# Mutating an antibody Fv against an HTH cro/C1-type domain-containing protein

The target is an HTH cro/C1-type domain-containing protein from Pseudomonadota.

Target sequence: MAKPSTRTYSRYSRDAARLLGLMIRTARIERKLTVEELAERAGVSRGLVYRAEEGDMGCAIGAVFELANIVGVPLFTPDQALMTLHTANAEKTLSLMPRSVYHSKKVINDDF

Starting Fv, numbered sequentially along each chain: VH: EVQLQESGPSLVKPSQTLSLTCSVTGDISKIDEISWIRKFPGNKLEYMGYINNKDKAYYHPSLKSRISITRDTSKNQYYLQLNSVTTEDTATYYCASNNHDVWGAGTTVTVSS VL: DIVLTQSPATLSVTPGDSVSLSCRASQSVDDDLHWYQQKSHESPRLLIKYAYQLVSGIPSRFSGSGSGTDFTLSINSVETEDFGMYFCQQGGSRIYTFGGGTKLEIK

Predicted complex (target, then binder):
């Protein structure tokens, strides 16, 4: 399907992507990895690594996260166990929230 | 900013080695690779190969037996050597950085007796 | 090698016309397809990266679309400075390849 010809993003969002890209580039260079070595580990093209390191807003989030993980840039936590715990807690929080702003139905609390 | 400039002979005889230099100025810390590309008289472009920051070079399969790409980091220069040239190697030769976001002006090389 | 086939080889138009240039890849390159313009005596200039992303400084009358194997560069209302050669380039393999080019010329 056709995409919009351009997208606009807030400055904050653009700065976030740029910062993550700079962190990835810095970590890659500190580990003495070439762009193509990182691309090979991530299973992506060399071009995608360049794109992510520049903060390109069109990169798939999963690819950018994988690059960050490979070079050791922390995303939310550095520990897989904490990631799993935080995910489970977020799911429980969501299950306790109202189903809609206008809805008064009882929230099902089966994740405790 | 990064700037690239090619230099070398404009005329090379068949069977000789073509040697070109790409000189880099500006913020060289942004260079992850330098590529060599050539444009033939019929307006066809060929990606010849590239060299990375670990001095590993990768070449177009059709050129692999006679091409060499190297660099000298103390001079910020990248080199192309193409051995055993023929008239079919007559072209304009370019160097370009990374994802080809910066190109040199190009240098035209004629291979003729 | 991934072969890129551009069509038409030559496109003759009058300024103000809208045109589309085609690039077909011999195998999928996802969105790793880029478009260049080259005028006489100049280096190639990148117009569109990753199929659809307009490069900063390039007029908005240029746009790109497609994915996988079939890609299109569109120029809405061609201007006199747009005449020249157009090339597509794939970055999906270690050694990049270029299409054969489309010459955009004045009718």

All structures and binding outcomes here are computer predictions, not measurements.

## Step 1: Light-chain 94 and 96

The mutations are light-chain p.Arg94Ser and p.Tyr96Trp. Arg94 forms a salt bridge with target Glu40 and a backbone hydrogen bond to target Arg46, which Tyr96 lies against.

The modeled complex suggests that the pair tightens binding relative to the starting design, so this variant becomes the reference. Ser94 gives up the salt bridge but keeps the backbone bond, while Trp96 reaches both target Arg46 and Tyr50. Heavy-chain Asn99 also gains a hydrogen bond to target Glu54. The larger ring plausibly helps, though this step cannot separate the mutations.

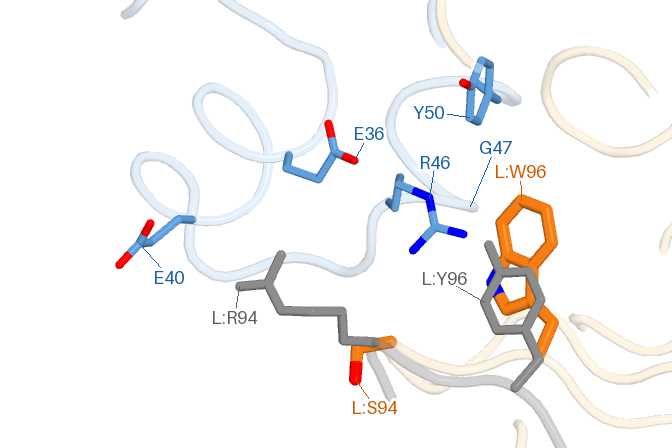
Light-chain p.Tyr96Trp and p.Arg94Ser near target Glu40, Arg46 and Tyr50, with old side chains gray, new ones orange and target residues blue. Throughout, dashed lines are the polar contacts of just the one model drawn; the text goes by what most predictions agree on, which may be fewer bonds.

## Step 2: Heavy-chain 52, light-chain 92

Heavy-chain p.Asn52Asp comes with light-chain p.Gly92Asn. Asn52 rests against target Thr34 and Glu36, hydrogen-bonding to the latter; Gly92 only grazes target Ser45.

Predicted binding is about the same, and the reference stays. Asp52 keeps only the Thr34 contact, and Asn92 remains marginal. The lost bond seems to be worth little.

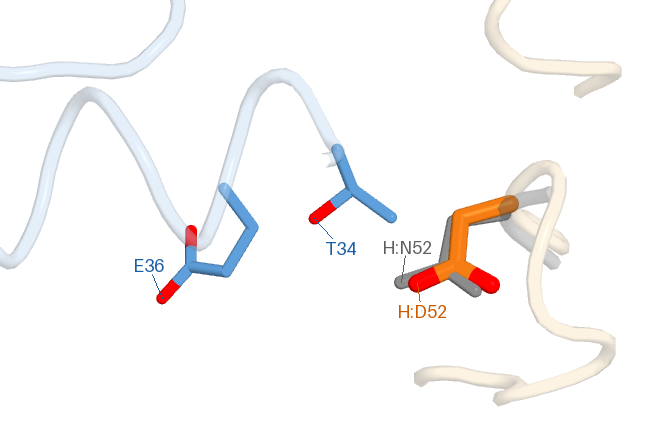
Heavy-chain p.Asn52Asp beside target Thr34 and Glu36.

## Step 3: Heavy-chain 54, light-chain 94

Next are heavy-chain p.Lys54Glu and light-chain p.Ser94Glu. Lys54 contacts target Thr34, pairs with Glu37 and hydrogen-bonds to the Lys32 backbone. Ser94 has its backbone bond to target Arg46.

Against the reference, this variant is predicted to bind more weakly and is dropped. Glu94 preserves the backbone bond, but Glu54 loses its polar links and puts negative charge beside target Glu37. That repulsion is the likelier cause, although neither mutation is tried alone.

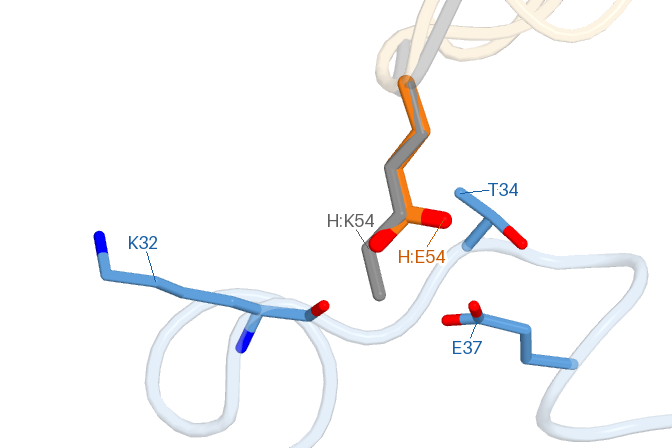
Heavy-chain p.Lys54Glu with target Lys32, Thr34 and Glu37.

## Step 4: Heavy-chain 98

Heavy-chain p.Asn98Asp changes a CDR-H3 residue that sits against target Tyr50.

The model suggests looser binding, so the reference stands. Asp98 still touches target Tyr50. Elsewhere, heavy-chain Ser29 loses its backbone bond to target Arg25, and light-chain Lys49 gains a salt bridge with target Glu54. These shifts give no clear explanation, but a charge may be costly where a neutral amide meets an aromatic ring.

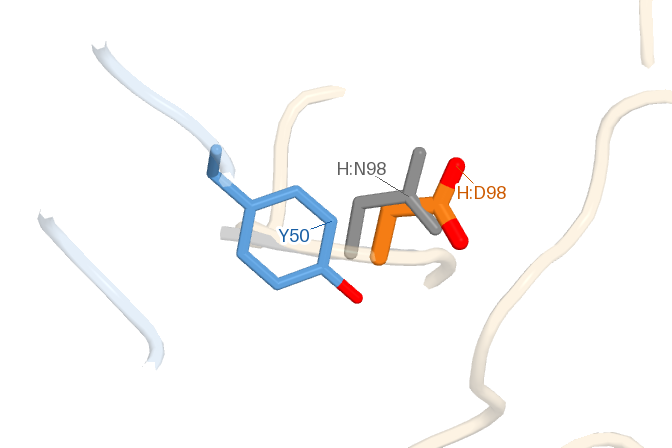
Heavy-chain p.Asn98Asp against target Tyr50.

## Step 5: Heavy-chain 50

Heavy-chain p.Tyr50Asp replaces a CDR-H2 tyrosine that lies against target Glu36 and Arg46 and hydrogen-bonds to both.

The mutation makes predicted binding weaker and is discarded. Asp50 forms a salt bridge with target Arg46, and heavy-chain Lys56 forms one with target Glu36. However, the ring's packing is gone, and heavy-chain Tyr58 loses touch with Glu36. Ion pairs apparently cannot replace a tyrosine that both fills the space and bonds across it.

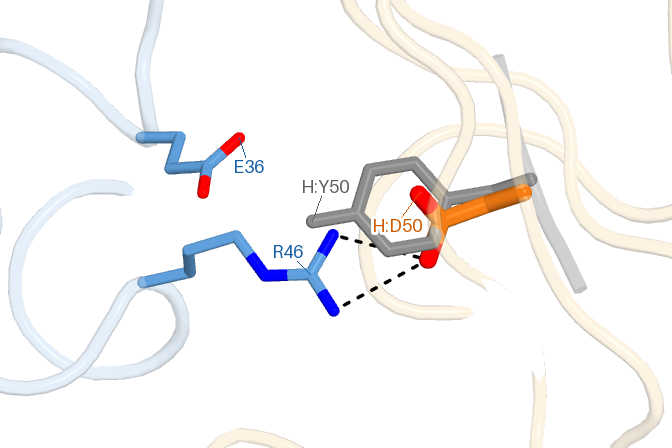
Heavy-chain p.Tyr50Asp with target Glu36 and Arg46.

## Step 6: Light-chain 91

Light-chain p.Gly91Leu adds a side chain in CDR-L3, where glycine just brushes target Ser45 and Gly47.

So, variant versus reference: the variant is predicted to bind tighter and takes over. Leu91 is still hardly in contact, so its own interactions do not explain the gain. Light-chain Lys49 pairs with target Glu54, but it also did so in the unsuccessful step 4. Leucine might simply steady the loop.

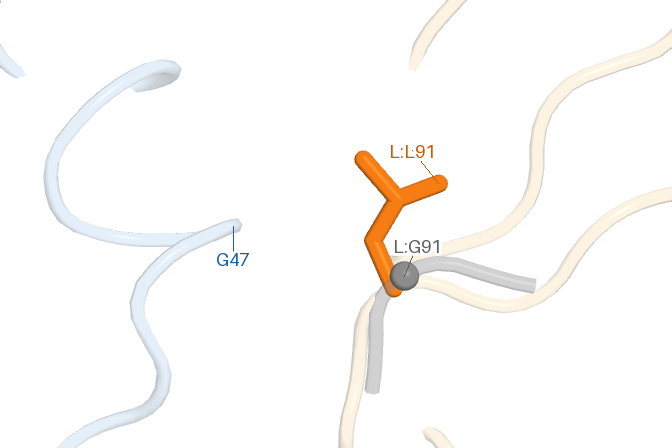
Light-chain p.Gly91Leu near target Gly47.

## Step 7: Heavy-chain 99, light-chain 32, 50 and 92

Heavy-chain p.Asn99His joins light-chain p.Asp32Glu, p.Tyr50Trp and p.Gly92Ile. Asn99 touches target Tyr50 and hydrogen-bonds to Glu54, and Asp32 bonds to target Ser45. Light-chain Tyr50 leans on target Arg51 and bonds to the Gly47 and Arg51 backbones. Gly92 skims target Ser45.

The modeled complex points to tighter binding, making this the new reference. His99 keeps the old contacts and adds packing against target Glu54. Glu32 retains Ser45, reaches target Gly47 and Leu48, and bonds to the Leu48 backbone. Trp50 spreads over target Gly47, Tyr50, Arg51 and Asp56 and hydrogen-bonds to Glu54. Ile92 stays peripheral.

Larger side chains probably cover this helix better, especially where target Gly47 leaves room, but the credit belongs to the set.

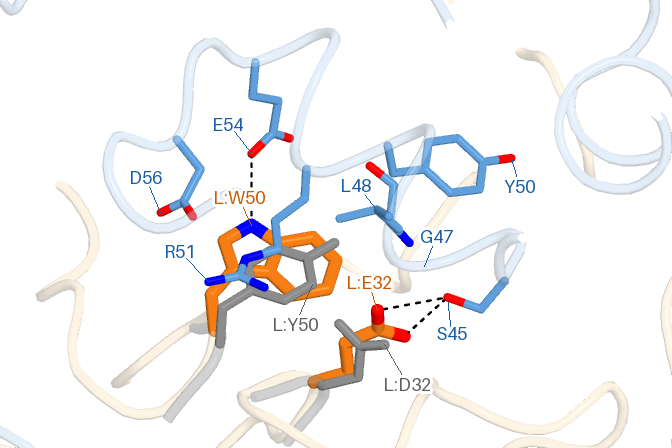
Light-chain p.Tyr50Trp and p.Asp32Glu with target Ser45, Gly47, Leu48, Tyr50, Arg51, Glu54 and Asp56.

## Step 8: Heavy-chain 32 and 52

The mutations are heavy-chain p.Asp32Tyr and p.Asn52Lys. Asp32 forms salt bridges with target Arg25 and Arg28, touches Val35 and Tyr50, and sits near the like-charged Glu53. Asn52 contacts target Glu36.

Together they make predicted binding far weaker, and both are dropped. The model cannot place this variant reliably, so there are no new contacts to interpret. Swapping the arginines' acidic partner for a bulky neutral ring is a plausible cause, but Lys52 could contribute.

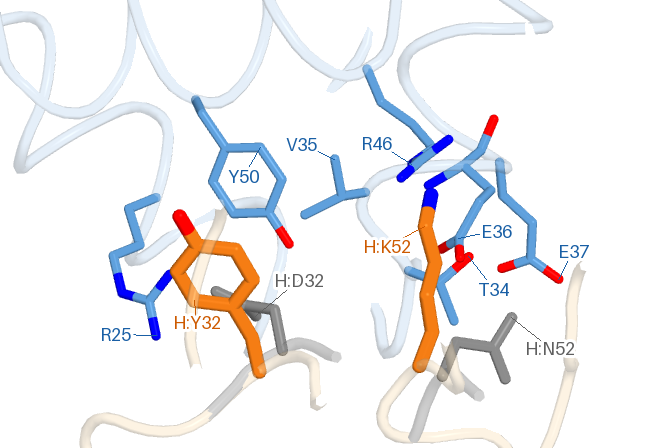
Heavy-chain p.Asp32Tyr and p.Asn52Lys laid onto the reference pose, near target Arg25, Val35, Glu36 and Tyr50.

## Step 9: Heavy-chain 29, light-chain 31, 49 and 94

Heavy-chain p.Ser29Gly accompanies light-chain p.Asp31Phe, p.Lys49Arg and p.Ser94Arg. Ser29 and Ser94 make backbone bonds to target Arg25 and Arg46, respectively. Asp31 pairs with target Arg51, and framework Lys49 with target Glu54.

Variant and reference are predicted to bind about equally, so nothing carries forward. Arg94 keeps its backbone bond and adds salt bridges with target Glu36 and Glu40, while Arg49 preserves the Glu54 pairing. Gly29 loses its bond, and Phe31 makes only glancing contact with target Met1 and Arg51. Gains and losses may cancel.

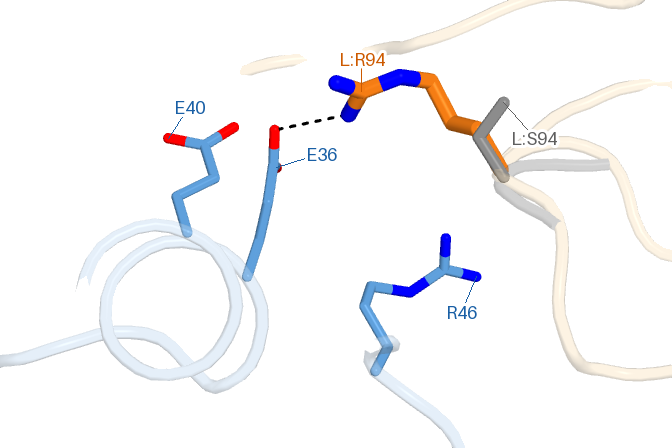
Light-chain p.Ser94Arg with target Glu36, Glu40 and Arg46.

## Step 10: Heavy-chain 52

Heavy-chain p.Asn52Asp now comes alone, with Asn52 resting against target Glu36.

The model suggests essentially unchanged binding, and the reference stays. Asp52 touches target Thr34 instead, and light-chain Glu32 loses its bond to the target Leu48 backbone. As in step 2, the position seems to tolerate either amide or acid.

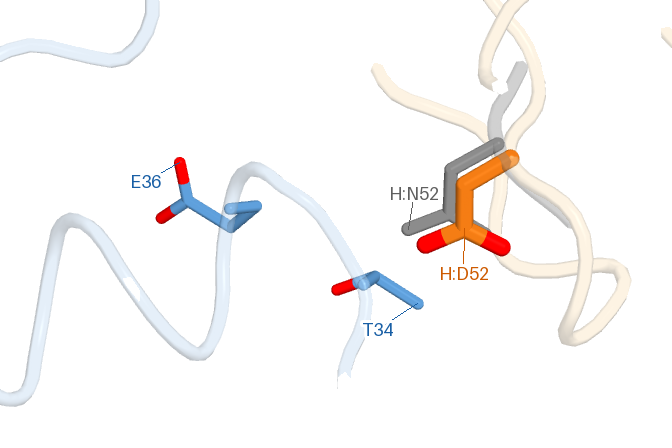
Heavy-chain p.Asn52Asp near target Thr34 and Glu36.

## Step 11: Heavy-chain 30

Heavy-chain p.Lys30Thr alters a CDR-H1 residue at the edge of contact with target Arg25.

It makes no real difference to predicted binding and is not kept. Thr30 gains a backbone hydrogen bond to Arg25, which may add little because heavy-chain Ser29 and Asp32 already engage that arginine.

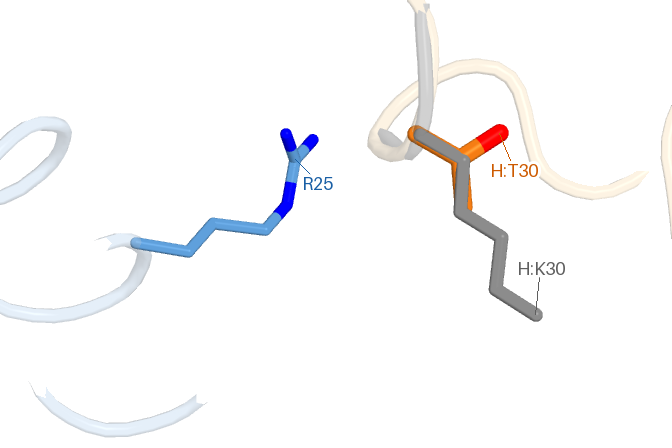
Heavy-chain p.Lys30Thr beside target Arg25.

## Step 12: Heavy-chain 32 and 50, light-chain 31 and 94

Heavy-chain p.Asp32Glu and p.Tyr50Phe come with light-chain p.Asp31Trp and p.Ser94Phe. Asp32 pairs with target Arg25 and Arg28, and heavy-chain Tyr50 bonds to target Glu36 and Arg46. Asp31 pairs with target Arg51, and Ser94's backbone bonds to Arg46.

Compared with the reference, the variant is expected to bind more weakly and is set aside. Glu32 and Phe94 reproduce the old contacts. Phe50, lacking the hydroxyl, only rests against target Arg46. Trp31 touches target Pro4, leaving light-chain Glu32 to pair with Arg51.

Since Asp31 was also replaced in step 9 without net cost, the missing hydroxyl is my main suspect, though nothing isolates it.

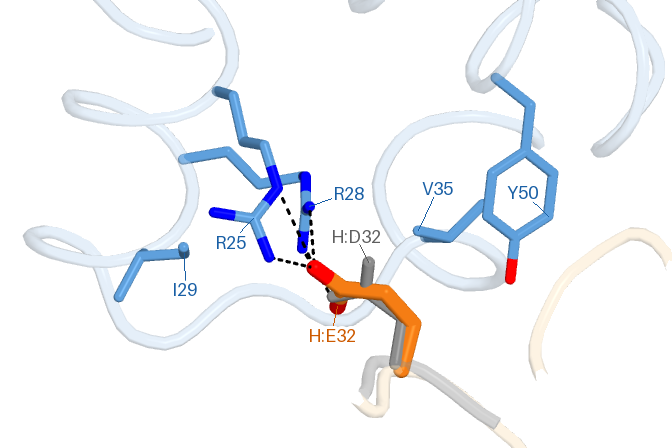
Heavy-chain p.Asp32Glu with target Arg25, Arg28, Ile29, Val35 and Tyr50.

## Step 13: Light-chain 93

Light-chain p.Ser93Gly removes a side chain from a residue that scarcely meets target Arg46.

The modeled complex indicates about the same binding, so the reference stands. Gly93 is equally marginal, suggesting that the serine side chain contributes little.

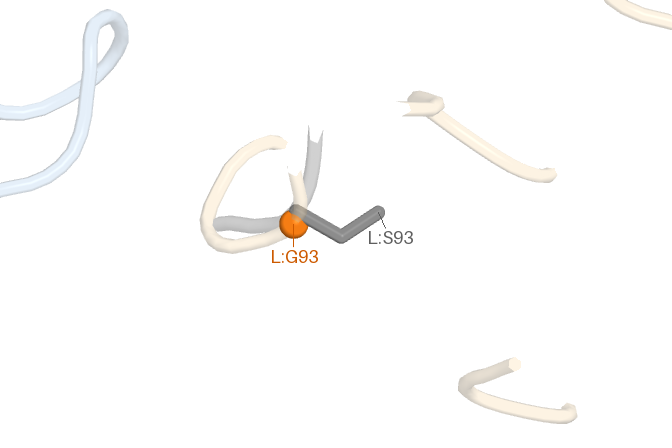
Light-chain p.Ser93Gly, with no target residue close enough to draw.

## Step 14: Heavy-chain 101

Heavy-chain p.Asp101Ile replaces an acid lying near the like-charged target Glu54.

Predicted binding is much the same, and the mutation is not kept. Ile101 removes the charge but hardly reaches Glu54. Light-chain Glu32, Trp50 and Tyr52 lose contacts with target Leu48, Asp56 and Gly58, respectively. Either the repulsion is mild or these losses offset its relief.

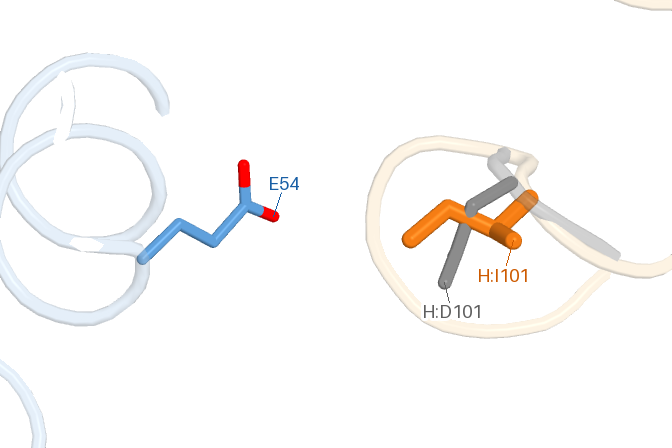
Heavy-chain p.Asp101Ile near target Glu54.

## Step 15: Light-chain 96

Light-chain p.Trp96Tyr restores the starting residue where tryptophan lies against target Arg46 and Tyr50.

So, revertant versus reference: the revertant is predicted to bind more weakly, and Trp96 stays. Tyr96 touches and hydrogen-bonds to target Arg46 but misses target Tyr50, while light-chain Trp50 loses contact with target Asp56. This isolates one mutation from step 1 and suggests that the indole's reach outweighs the extra hydrogen bond.

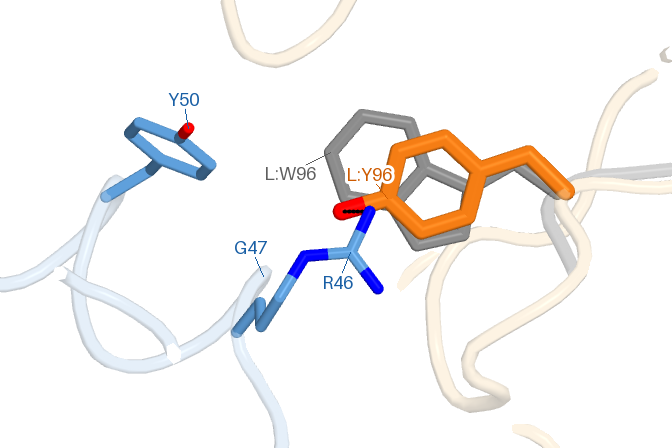
Light-chain p.Trp96Tyr with target Arg46, Gly47 and Tyr50.

## The final design and what the target wants

The best design is the step 7 reference, predicted to bind far better than the start, with a confidently modeled interface. It carries heavy-chain p.Asn99His and light-chain p.Asp32Glu, p.Tyr50Trp, p.Gly91Leu, p.Gly92Ile, p.Arg94Ser and p.Tyr96Trp.

Final sequences: VH: EVQLQESGPSLVKPSQTLSLTCSVTGDISKIDEISWIRKFPGNKLEYMGYINNKDKAYYHPSLKSRISITRDTSKNQYYLQLNSVTTEDTATYYCASNHHDVWGAGTTVTVSS VL: DIVLTQSPATLSVTPGDSVSLSCRASQSVDDELHWYQQKSHESPRLLIKWAYQLVSGIPSRFSGSGSGTDFTLSINSVETEDFGMYFCQQLISSIWTFGGGTKLEIK

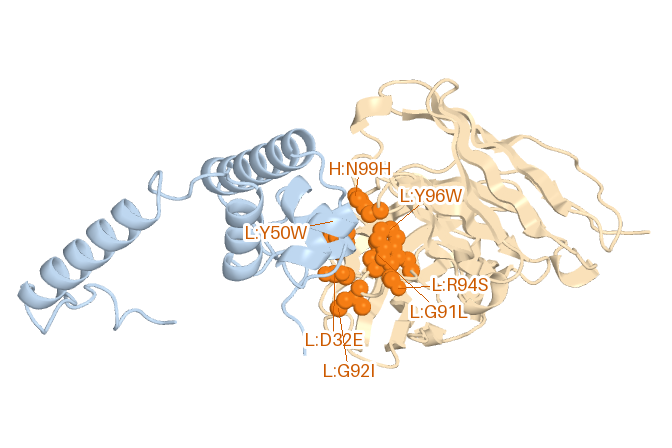
The final complex, with the target pale blue, the binder pale orange and side chains that differ from the start as orange spheres.

The predictions favor broad aromatic coverage of the target helix running from Arg46 to Glu54. Single mutations support tryptophan at light-chain 96, tyrosine at heavy-chain 50 and neutral asparagine at heavy-chain 98. They also support leucine over glycine at light-chain 91, for unclear reasons. Light-chain Trp50 and Glu32 and heavy-chain His99 extend the coverage, with evidence only as part of a group.

Around this core, the predictions favor matched charges: aspartate at heavy-chain 32 for target Arg25 and Arg28, and lysine at heavy-chain 54 for target Glu37, both inferred from combined mutations. The tested swaps at heavy-chain 30, 52 (to aspartate) and 101 and light-chain 93 change little.

They disfavor acids at heavy-chain 50, 98 and probably 54, and most strongly the combination of heavy-chain Tyr32 and Lys52. Avoid giving up ring contact just to gain a salt bridge or hydrogen bond, a trade that lowers predicted binding at both heavy-chain 50 and light-chain 96.